A nanobody against a LytTR family domain from Massilia

A surface that mixes charged, polar and hydrophobic groups poses a problem of balance: a partner must cover the hydrophobic parts while compensating polar groups for the water it displaces. The site here, on a LytTR family DNA-binding domain-containing protein from Massilia, was such a surface, with glutamines, histidines and aliphatic residues on its strands, and arginines and a phenylalanine in its loops. All structures and binding outcomes described here were computed, not measured.

The target sequence was: RQLGAAQGATAAAPAPAPAPLQWIRAAQGQDTRLIAIDEVIYFQSNDKYTSIFLPDGESLIRTPLSKLKEQLDPQQFWQIHRGVIVAARHVAGTRTDFRGRLHVRLKGREEQLVVSRNYVDLFRQM

The starting nanobody was: QVQLVESGGGLVQVGGSLRLSCVVSGSFFDDSNMGWYRQAPGKRREMVADITDSGSTEYAGSVKGRFTISRDNAKKTSYLQMNNVKPEDTGVYYCRLDYMIIYWGQGTQVTVSS

Structure prediction before any mutation:
């Protein structure tokens, strides 16, 4: 987790990309909940808020999905709908319905996420 | 949170008609697709009818020409008009909404009797 390990050090790139978000601060009354990014199953946009779905429940933040996307590792988080970003590691697979519409199945959860047509290329063969 | 409330099920005579309704609450209805599925005892849930956000419809072959799906976006409601019903139409009918997440209603029983 922490920087400071000597192993794996390499020559620095000339202009490294900003580090992806590791922690999310979510308000909970007068308290703050710290959410580790690897706990997140998916984000869902709602009106003025973004819902964060976790194994143990749901949290809300005011950060719009578009700003979150800029701070997330695109190899680990996939936008599949204008209103949904899913954590790749929680994806169990995809299914196609009778019209060829694509949806995502999640590991250990019953809900399925819709992949809108603008995002289907993510799941193309190859 | 999104909730789907189905109504209109019940007992209907062979050859009769029945209209099912599904009201969606708690979500924005734009860009959604809606459908009706059914499950007879001992069978898997199967598609009956589907309507896209643009109004394009599809039907299972067994109901084509007899059932009509429609939607009223202002009321956030999907309708399934069931005409000339047959005994094989008996089952629990479920409303489905595809909007970011796939949502299902609780189901409403339709029983076709002779």

Residues were numbered sequentially along each chain, without an antibody scheme. In the starting model, the binder's CDR3 loop lay against the strands, where Met100 and Ile102 made backbone-to-backbone hydrogen bonds with the target's Val114 and Gln112. In CDR2, Asp50 formed salt bridges with the target's Arg99 and Arg101. Each round applied swaps to the best design so far.

In round 1, p.Met100Asn + p.Ile101Val was expected to weaken binding. In CDR3, Asn100 kept the backbone bond and hydrogen-bonded to the target's Gln44, but gave up methionine's contact with Gly83. The shorter Val101 no longer reached the target's Tyr42. Elsewhere, the binder's Asp31 and Asp50 lost salt bridges to the target's Arg82 and Arg101, respectively. These losses may have outweighed new bonds to Gln44, and the starting design was retained.

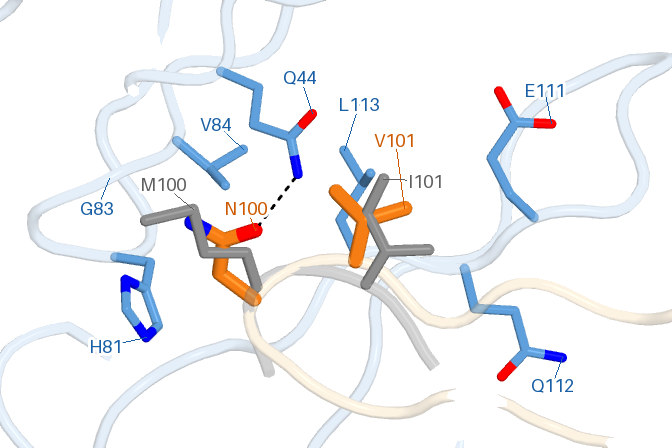
The swaps p.Met100Asn + p.Ile101Val near the target's Gln44, His81 and Leu113, with old side chains gray, new ones orange and target residues blue. Only one of the repeated predictions is pictured each time, with dashes for its possible hydrogen bonds; the text follows the consensus of the predictions, so the two can differ.

According to the prediction for round 2, p.Ser56Gly + p.Asp98Leu made the binder worse at holding the target. Gly56 preserved a CDR2 backbone bond to the target's Arg99. In CDR3, Leu98 removed a negative charge near the target's Asp97 and packed against its Arg101 and Val114. That looked favorable, but the binder's Asp31 and Arg96 both lost salt bridges, perhaps the greater cost. Neither swap was kept.

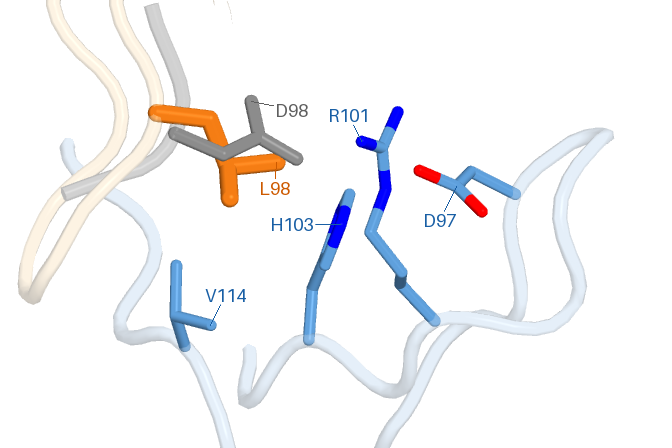
The swap p.Asp98Leu among the target's Asp97, Arg101, His103 and Val114.

The call for p.Thr52Trp + p.Ile102Leu in round 3 was that predicted binding fell sharply. Thr52 in CDR2 had rested against the target's Arg99, and Ile102 against its His103 and Gln112. The variant could not be placed reliably, so no contacts explained the result, and it was discarded.

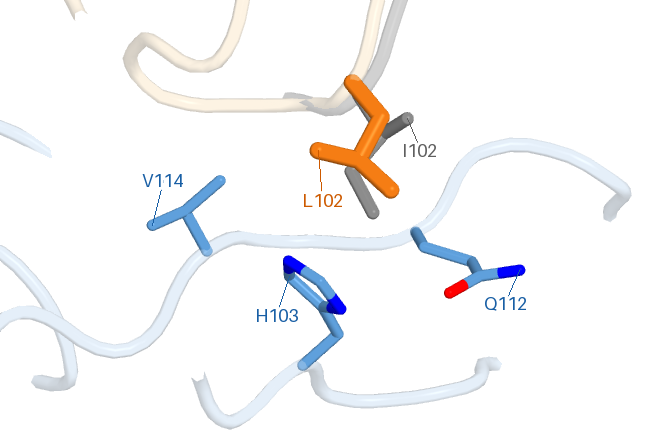
The swap p.Ile102Leu beside the target's His103, Gln112 and Val114.

Against the target, p.Met100Asn + p.Ile101Val + p.Ile102Val made for a better predicted binder in round 4. Val102 kept the backbone bond to the target's Gln112 but no longer packed against its His103, which now hydrogen-bonded to the binder's Arg96 and Asp98. Asn100 again bonded to the target's Gln44, and the binder's Tyr99 gained a backbone bond to His81. Only p.Ile102Val separated this variant from that of round 1, so it made the difference in this setting, possibly by leaving room for polar partners around the histidine. All three swaps were carried forward.

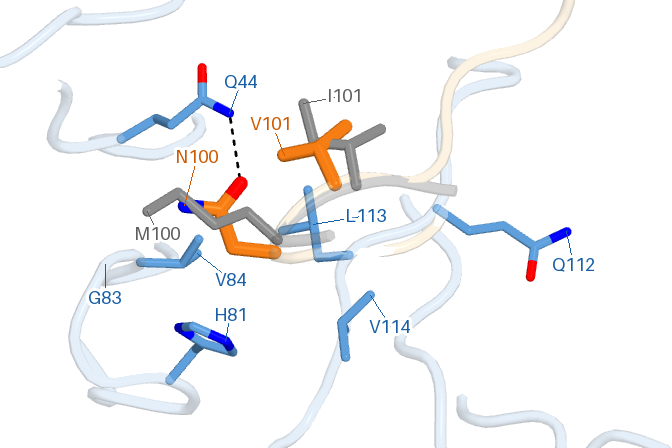
The swaps p.Met100Asn + p.Ile101Val with the target's Gln44, His81, Val84 and Val114.

What happened with p.Arg96Tyr + p.Asp98Ile in round 5 was that modelled binding went down. Both CDR3 hydrogen bonds to the target's His103 disappeared, and the replacements only grazed the surface. Loose hydrophobic contact was apparently a poor substitute for directed polar bonds, and the pair was dropped.

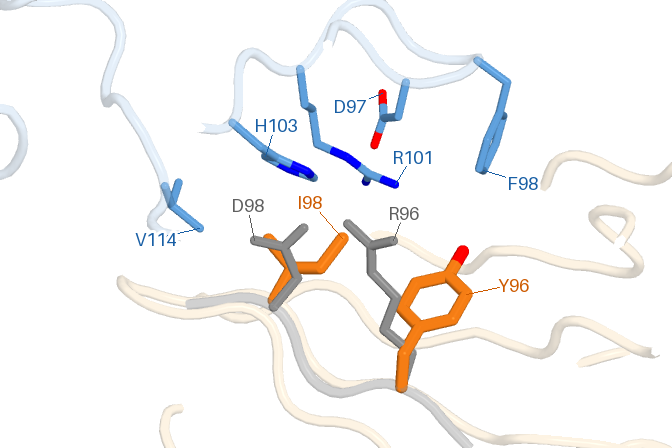
The swaps p.Arg96Tyr + p.Asp98Ile near the target's Asp97, Phe98, Arg101 and His103.

In round 6, p.Phe28Pro + p.Asn100Pro was expected to weaken binding greatly. Phe28 in CDR1 had been marginal to the interface, whereas Asn100 had paired with the backbone of the target's Val114. Proline lacks an amide hydrogen and restricts the chain, so it may have disrupted that pairing, although no dependable model was available to show this. The round 4 design stood.

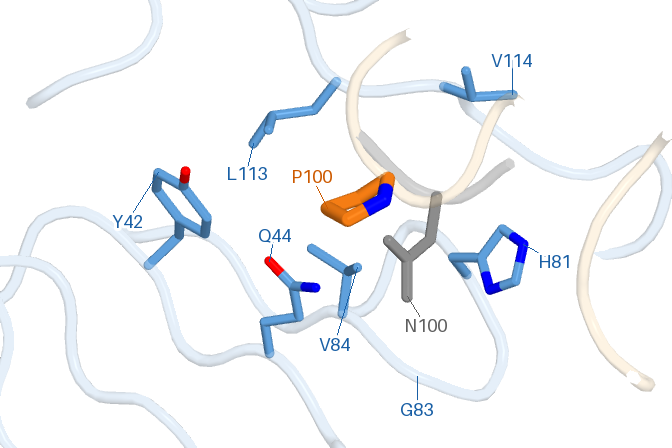
The swap p.Asn100Pro with the target's Gln44, His81, Val84 and Val114.

According to the prediction for round 7, p.Tyr99Asp + p.Asn100Ile made the binder much worse at holding the target. The swaps removed a ring that had lain against the target's His81 and an amide that had bonded to its Gln44. Either loss could have mattered, but the variant's position was too uncertain to tell, and it was set aside.

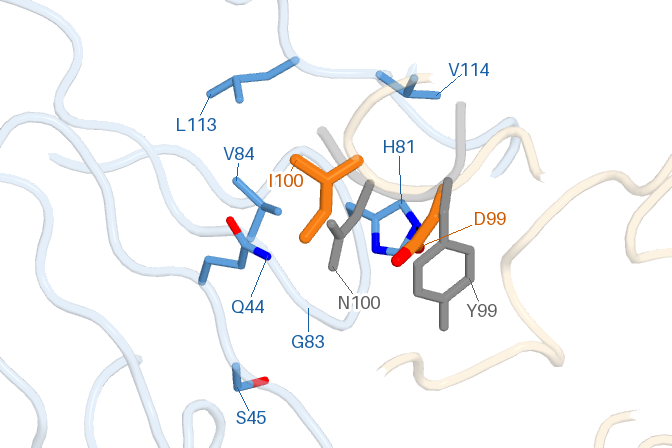
The swaps p.Tyr99Asp + p.Asn100Ile near the target's Gln44, Ser45 and His81.

For p.Asp98Gln + p.Asn100Asp in round 8, the computed call was that binding was far down. Asp98 had bonded to the target's His103, and Asn100 to its Gln44. Aspartate resembles asparagine in shape, but its charged side chain cannot donate a hydrogen bond and may have been costly to bury by the target's Val84. Without a trustworthy complex this remained conjecture. Neither swap was adopted.

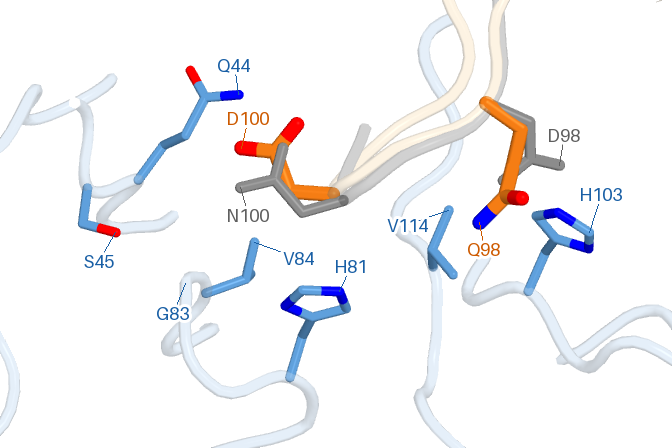
The p.Asp98Gln + p.Asn100Asp variant laid onto the earlier design's pose, with the target's Gln44, His81, Val84 and His103.

In round 9, p.Thr52Ser + p.Glu58Tyr made for a better binder against the target, as modelled. In CDR2, Ser52 only brushed the target's Arg99, as threonine had, and Tyr58 covered the same Phe98 and Arg99 as glutamate. An aromatic ring plausibly suited those flat side chains better, although the swaps were not tested separately. The binder's Ser56 gained a hydrogen bond to Arg99, while Asp50 lost its backbone bond there. This became the best design so far.

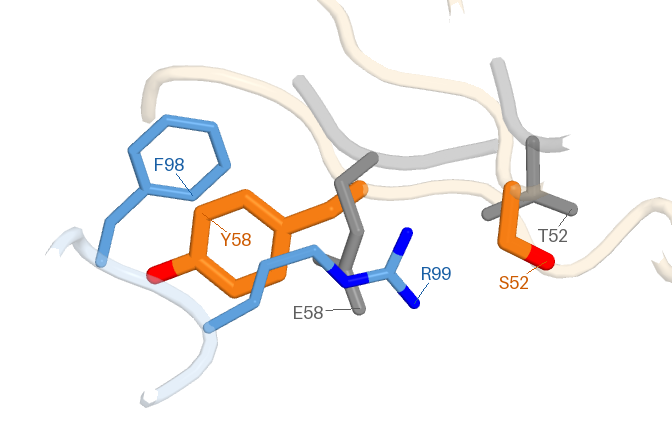
The swaps p.Thr52Ser + p.Glu58Tyr beside the target's Phe98 and Arg99.

What happened with p.Val102Leu + p.Tyr103Leu in round 10 was that predicted binding dropped steeply. Leu102 touched more of the target, adding His103 and Val114, but the binder's Arg96 lost its hydrogen bond to that histidine. Leu103 in CDR3 could not replace tyrosine's bond to the target's Gln44. New salt bridges from the binder's Arg96 and Asp98 apparently did not compensate. As in round 3, leucine at 102 was suspect but not isolated, and the variant was rejected.

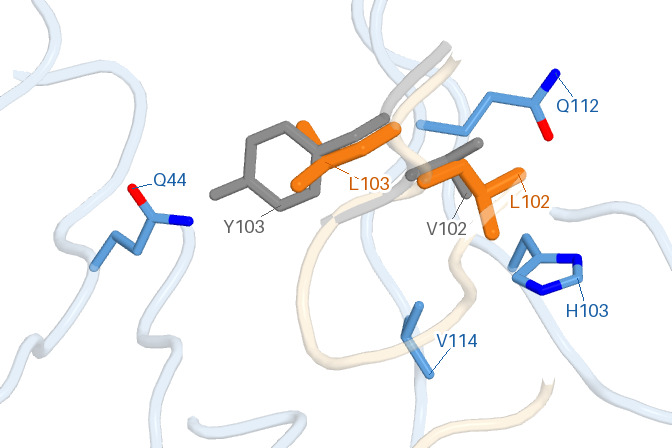
The swaps p.Val102Leu + p.Tyr103Leu with the target's Gln44, His103, Gln112 and Val114.

In round 11, p.Ser56Asp + p.Tyr58Ala was expected to weaken binding. Asp56 kept the backbone bond to the target's Arg99 but lost serine's additional hydrogen bond and formed no salt bridge. Ala58 still touched the target's Phe98 and Arg99, though a methyl group presumably covered less than a ring. The round 9 design remained.

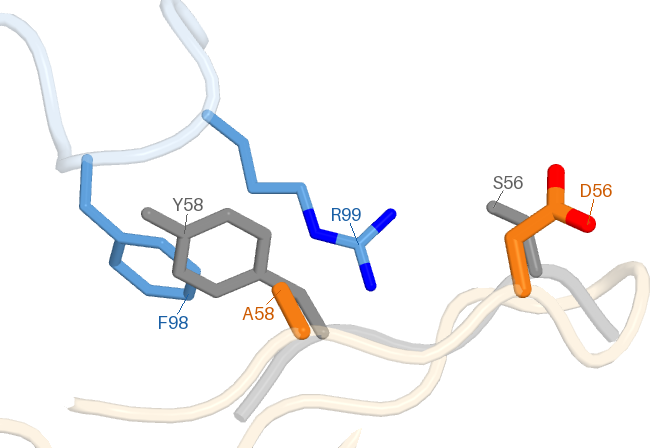
The swaps p.Ser56Asp + p.Tyr58Ala beside the target's Phe98 and Arg99.

According to the prediction for round 12, p.Met34Ile + p.Ser52Asp left the binder about as good at holding the target. Position 34 in CDR1 made no lasting contact with either side chain. Asp52 gained a salt bridge to the target's Arg99, perhaps worth little because Asp50 already engaged that arginine. The swaps were not retained.

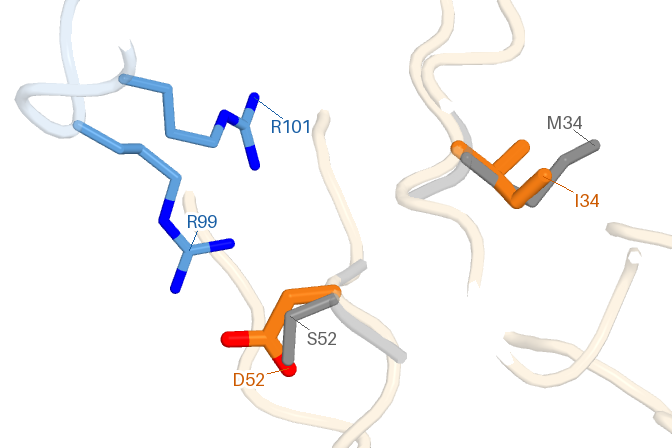
The swaps p.Met34Ile + p.Ser52Asp with the target's Arg99 and Arg101.

The call for p.Phe28Asp + p.Ile51Leu in round 13 was that predicted binding was roughly flat. Position 28 exchanged a glancing contact with the target's Asp47 for one with its Arg82, and position 51 in CDR2 lost a faint contact with its Arg99. Both seemed peripheral, and the best design so far was unchanged.

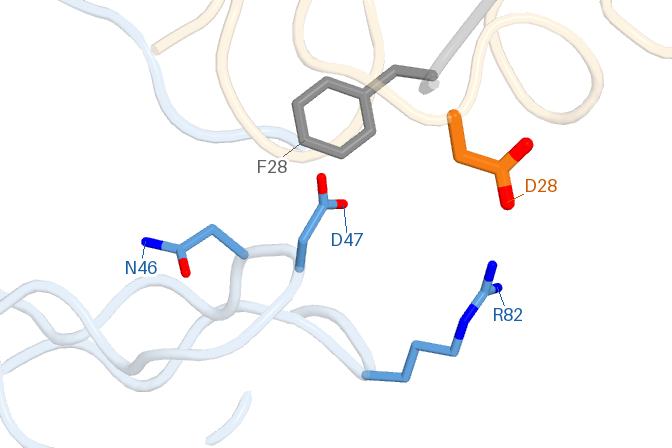
The swap p.Phe28Asp near the target's Asn46, Asp47 and Arg82.

Against the target, p.Phe28Asn + p.Asp50Gln made for a far worse predicted binder in round 14. Neutral Gln50 still touched the target's Phe98 but lost the salt bridges to Arg99 and Arg101, while the binder's Met47 and Ser56 also lost contacts with that loop. Asn28 stayed at the margin. Since position 28 had tolerated change in round 13, the missing charge at 50 was the likelier cause. The pair was discarded.

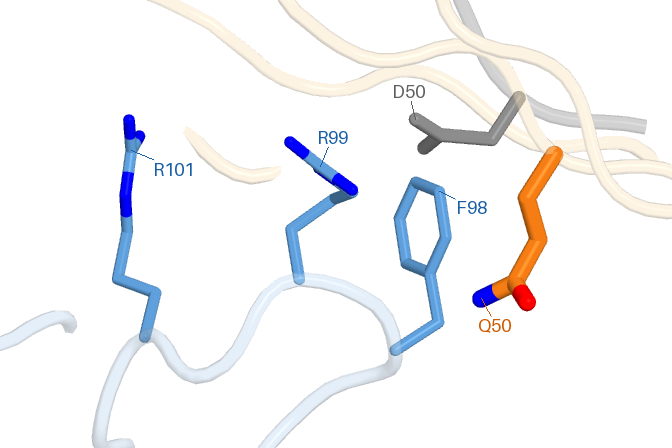
The swap p.Asp50Gln among the target's Phe98, Arg99 and Arg101.

What happened with p.Ser56Lys + p.Tyr58Leu + p.Arg96Tyr in round 15 was that computed binding went down. Lys56 brought a like charge toward the target's Arg99 and kept only the backbone bond. Leu58 maintained its packing without a ring, and Tyr96 again forfeited the bond to the target's His103. Gains elsewhere, including a salt bridge from Asp98 to the target's Arg101, seemed insufficient. No single swap could be blamed, and none was kept.

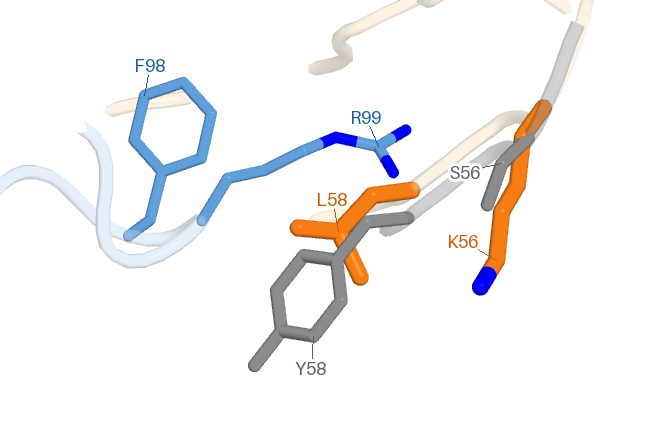
The swaps p.Ser56Lys + p.Tyr58Leu beside the target's Phe98 and Arg99.

In round 16, p.Ser32Ala + p.Asn33Tyr was expected to improve binding. In CDR1, position 32 had no stable contact before or after. Asn33 had packed against the target's Arg101 alone, whereas Tyr33 reached Arg99 as well. Aromatic rings pair well with arginine, making tyrosine the more probable contributor, even though the binder's Ser56 and Tyr58 each gave up a contact with Arg99. Both swaps were carried forward.

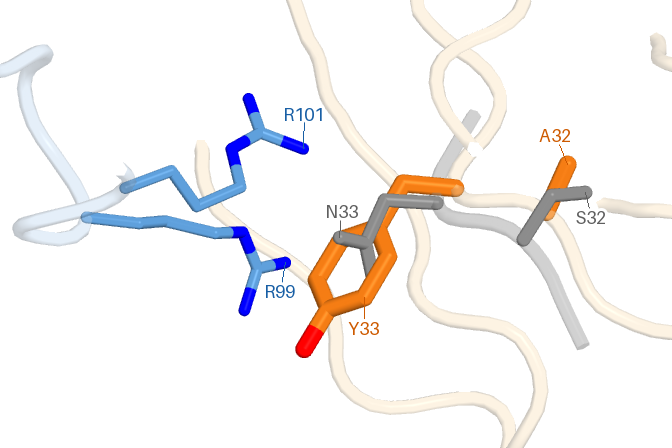
The swaps p.Ser32Ala + p.Asn33Tyr with the target's Arg99 and Arg101.

The round 16 design was the best overall and was predicted to bind far better than the start. It carried p.Ser32Ala + p.Asn33Tyr + p.Thr52Ser + p.Glu58Tyr + p.Met100Asn + p.Ile101Val + p.Ile102Val.

Its sequence was: QVQLVESGGGLVQVGGSLRLSCVVSGSFFDDAYMGWYRQAPGKRREMVADISDSGSTYYAGSVKGRFTISRDNAKKTSYLQMNNVKPEDTGVYYCRLDYNVVYWGQGTQVTVSS

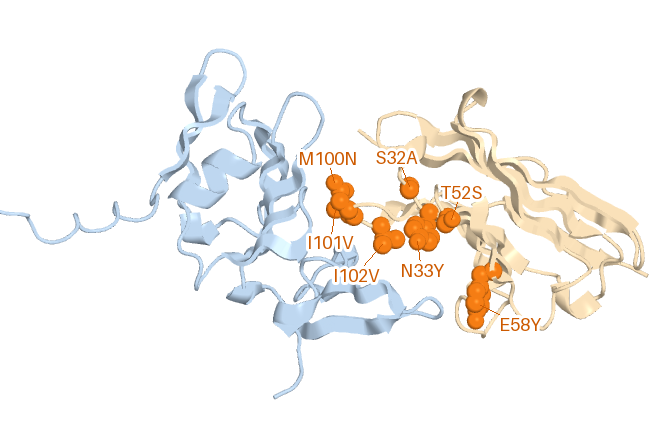
The whole final complex, with the target pale blue, the binder pale orange and side chains that differ from the start as orange spheres.

The predictions favored a binder that engaged two patches. At the target's Phe98, Arg99 and Arg101, they favored a carboxylate at binder position 50, with tyrosines at 33 and 58, supported by Ser56 and framework Met47. A further acid at 52 brought no evident benefit.

Along the strands, they favored backbone pairing from binder positions 100 and 102, with asparagine at 100 and compact valines at 101 and 102 taken together. The binder's Arg96 and Asp98 supplied polar partners for the target's His103, while its Tyr99 and Tyr103 engaged the target's His81 and Gln44. With the caution that swaps always came in groups, the predictions argued against neutralizing Asp50, placing leucine at 102, putting proline, isoleucine or aspartate at 100, and trading the hydrogen bonds at 96, 98 or 103 for hydrophobic bulk.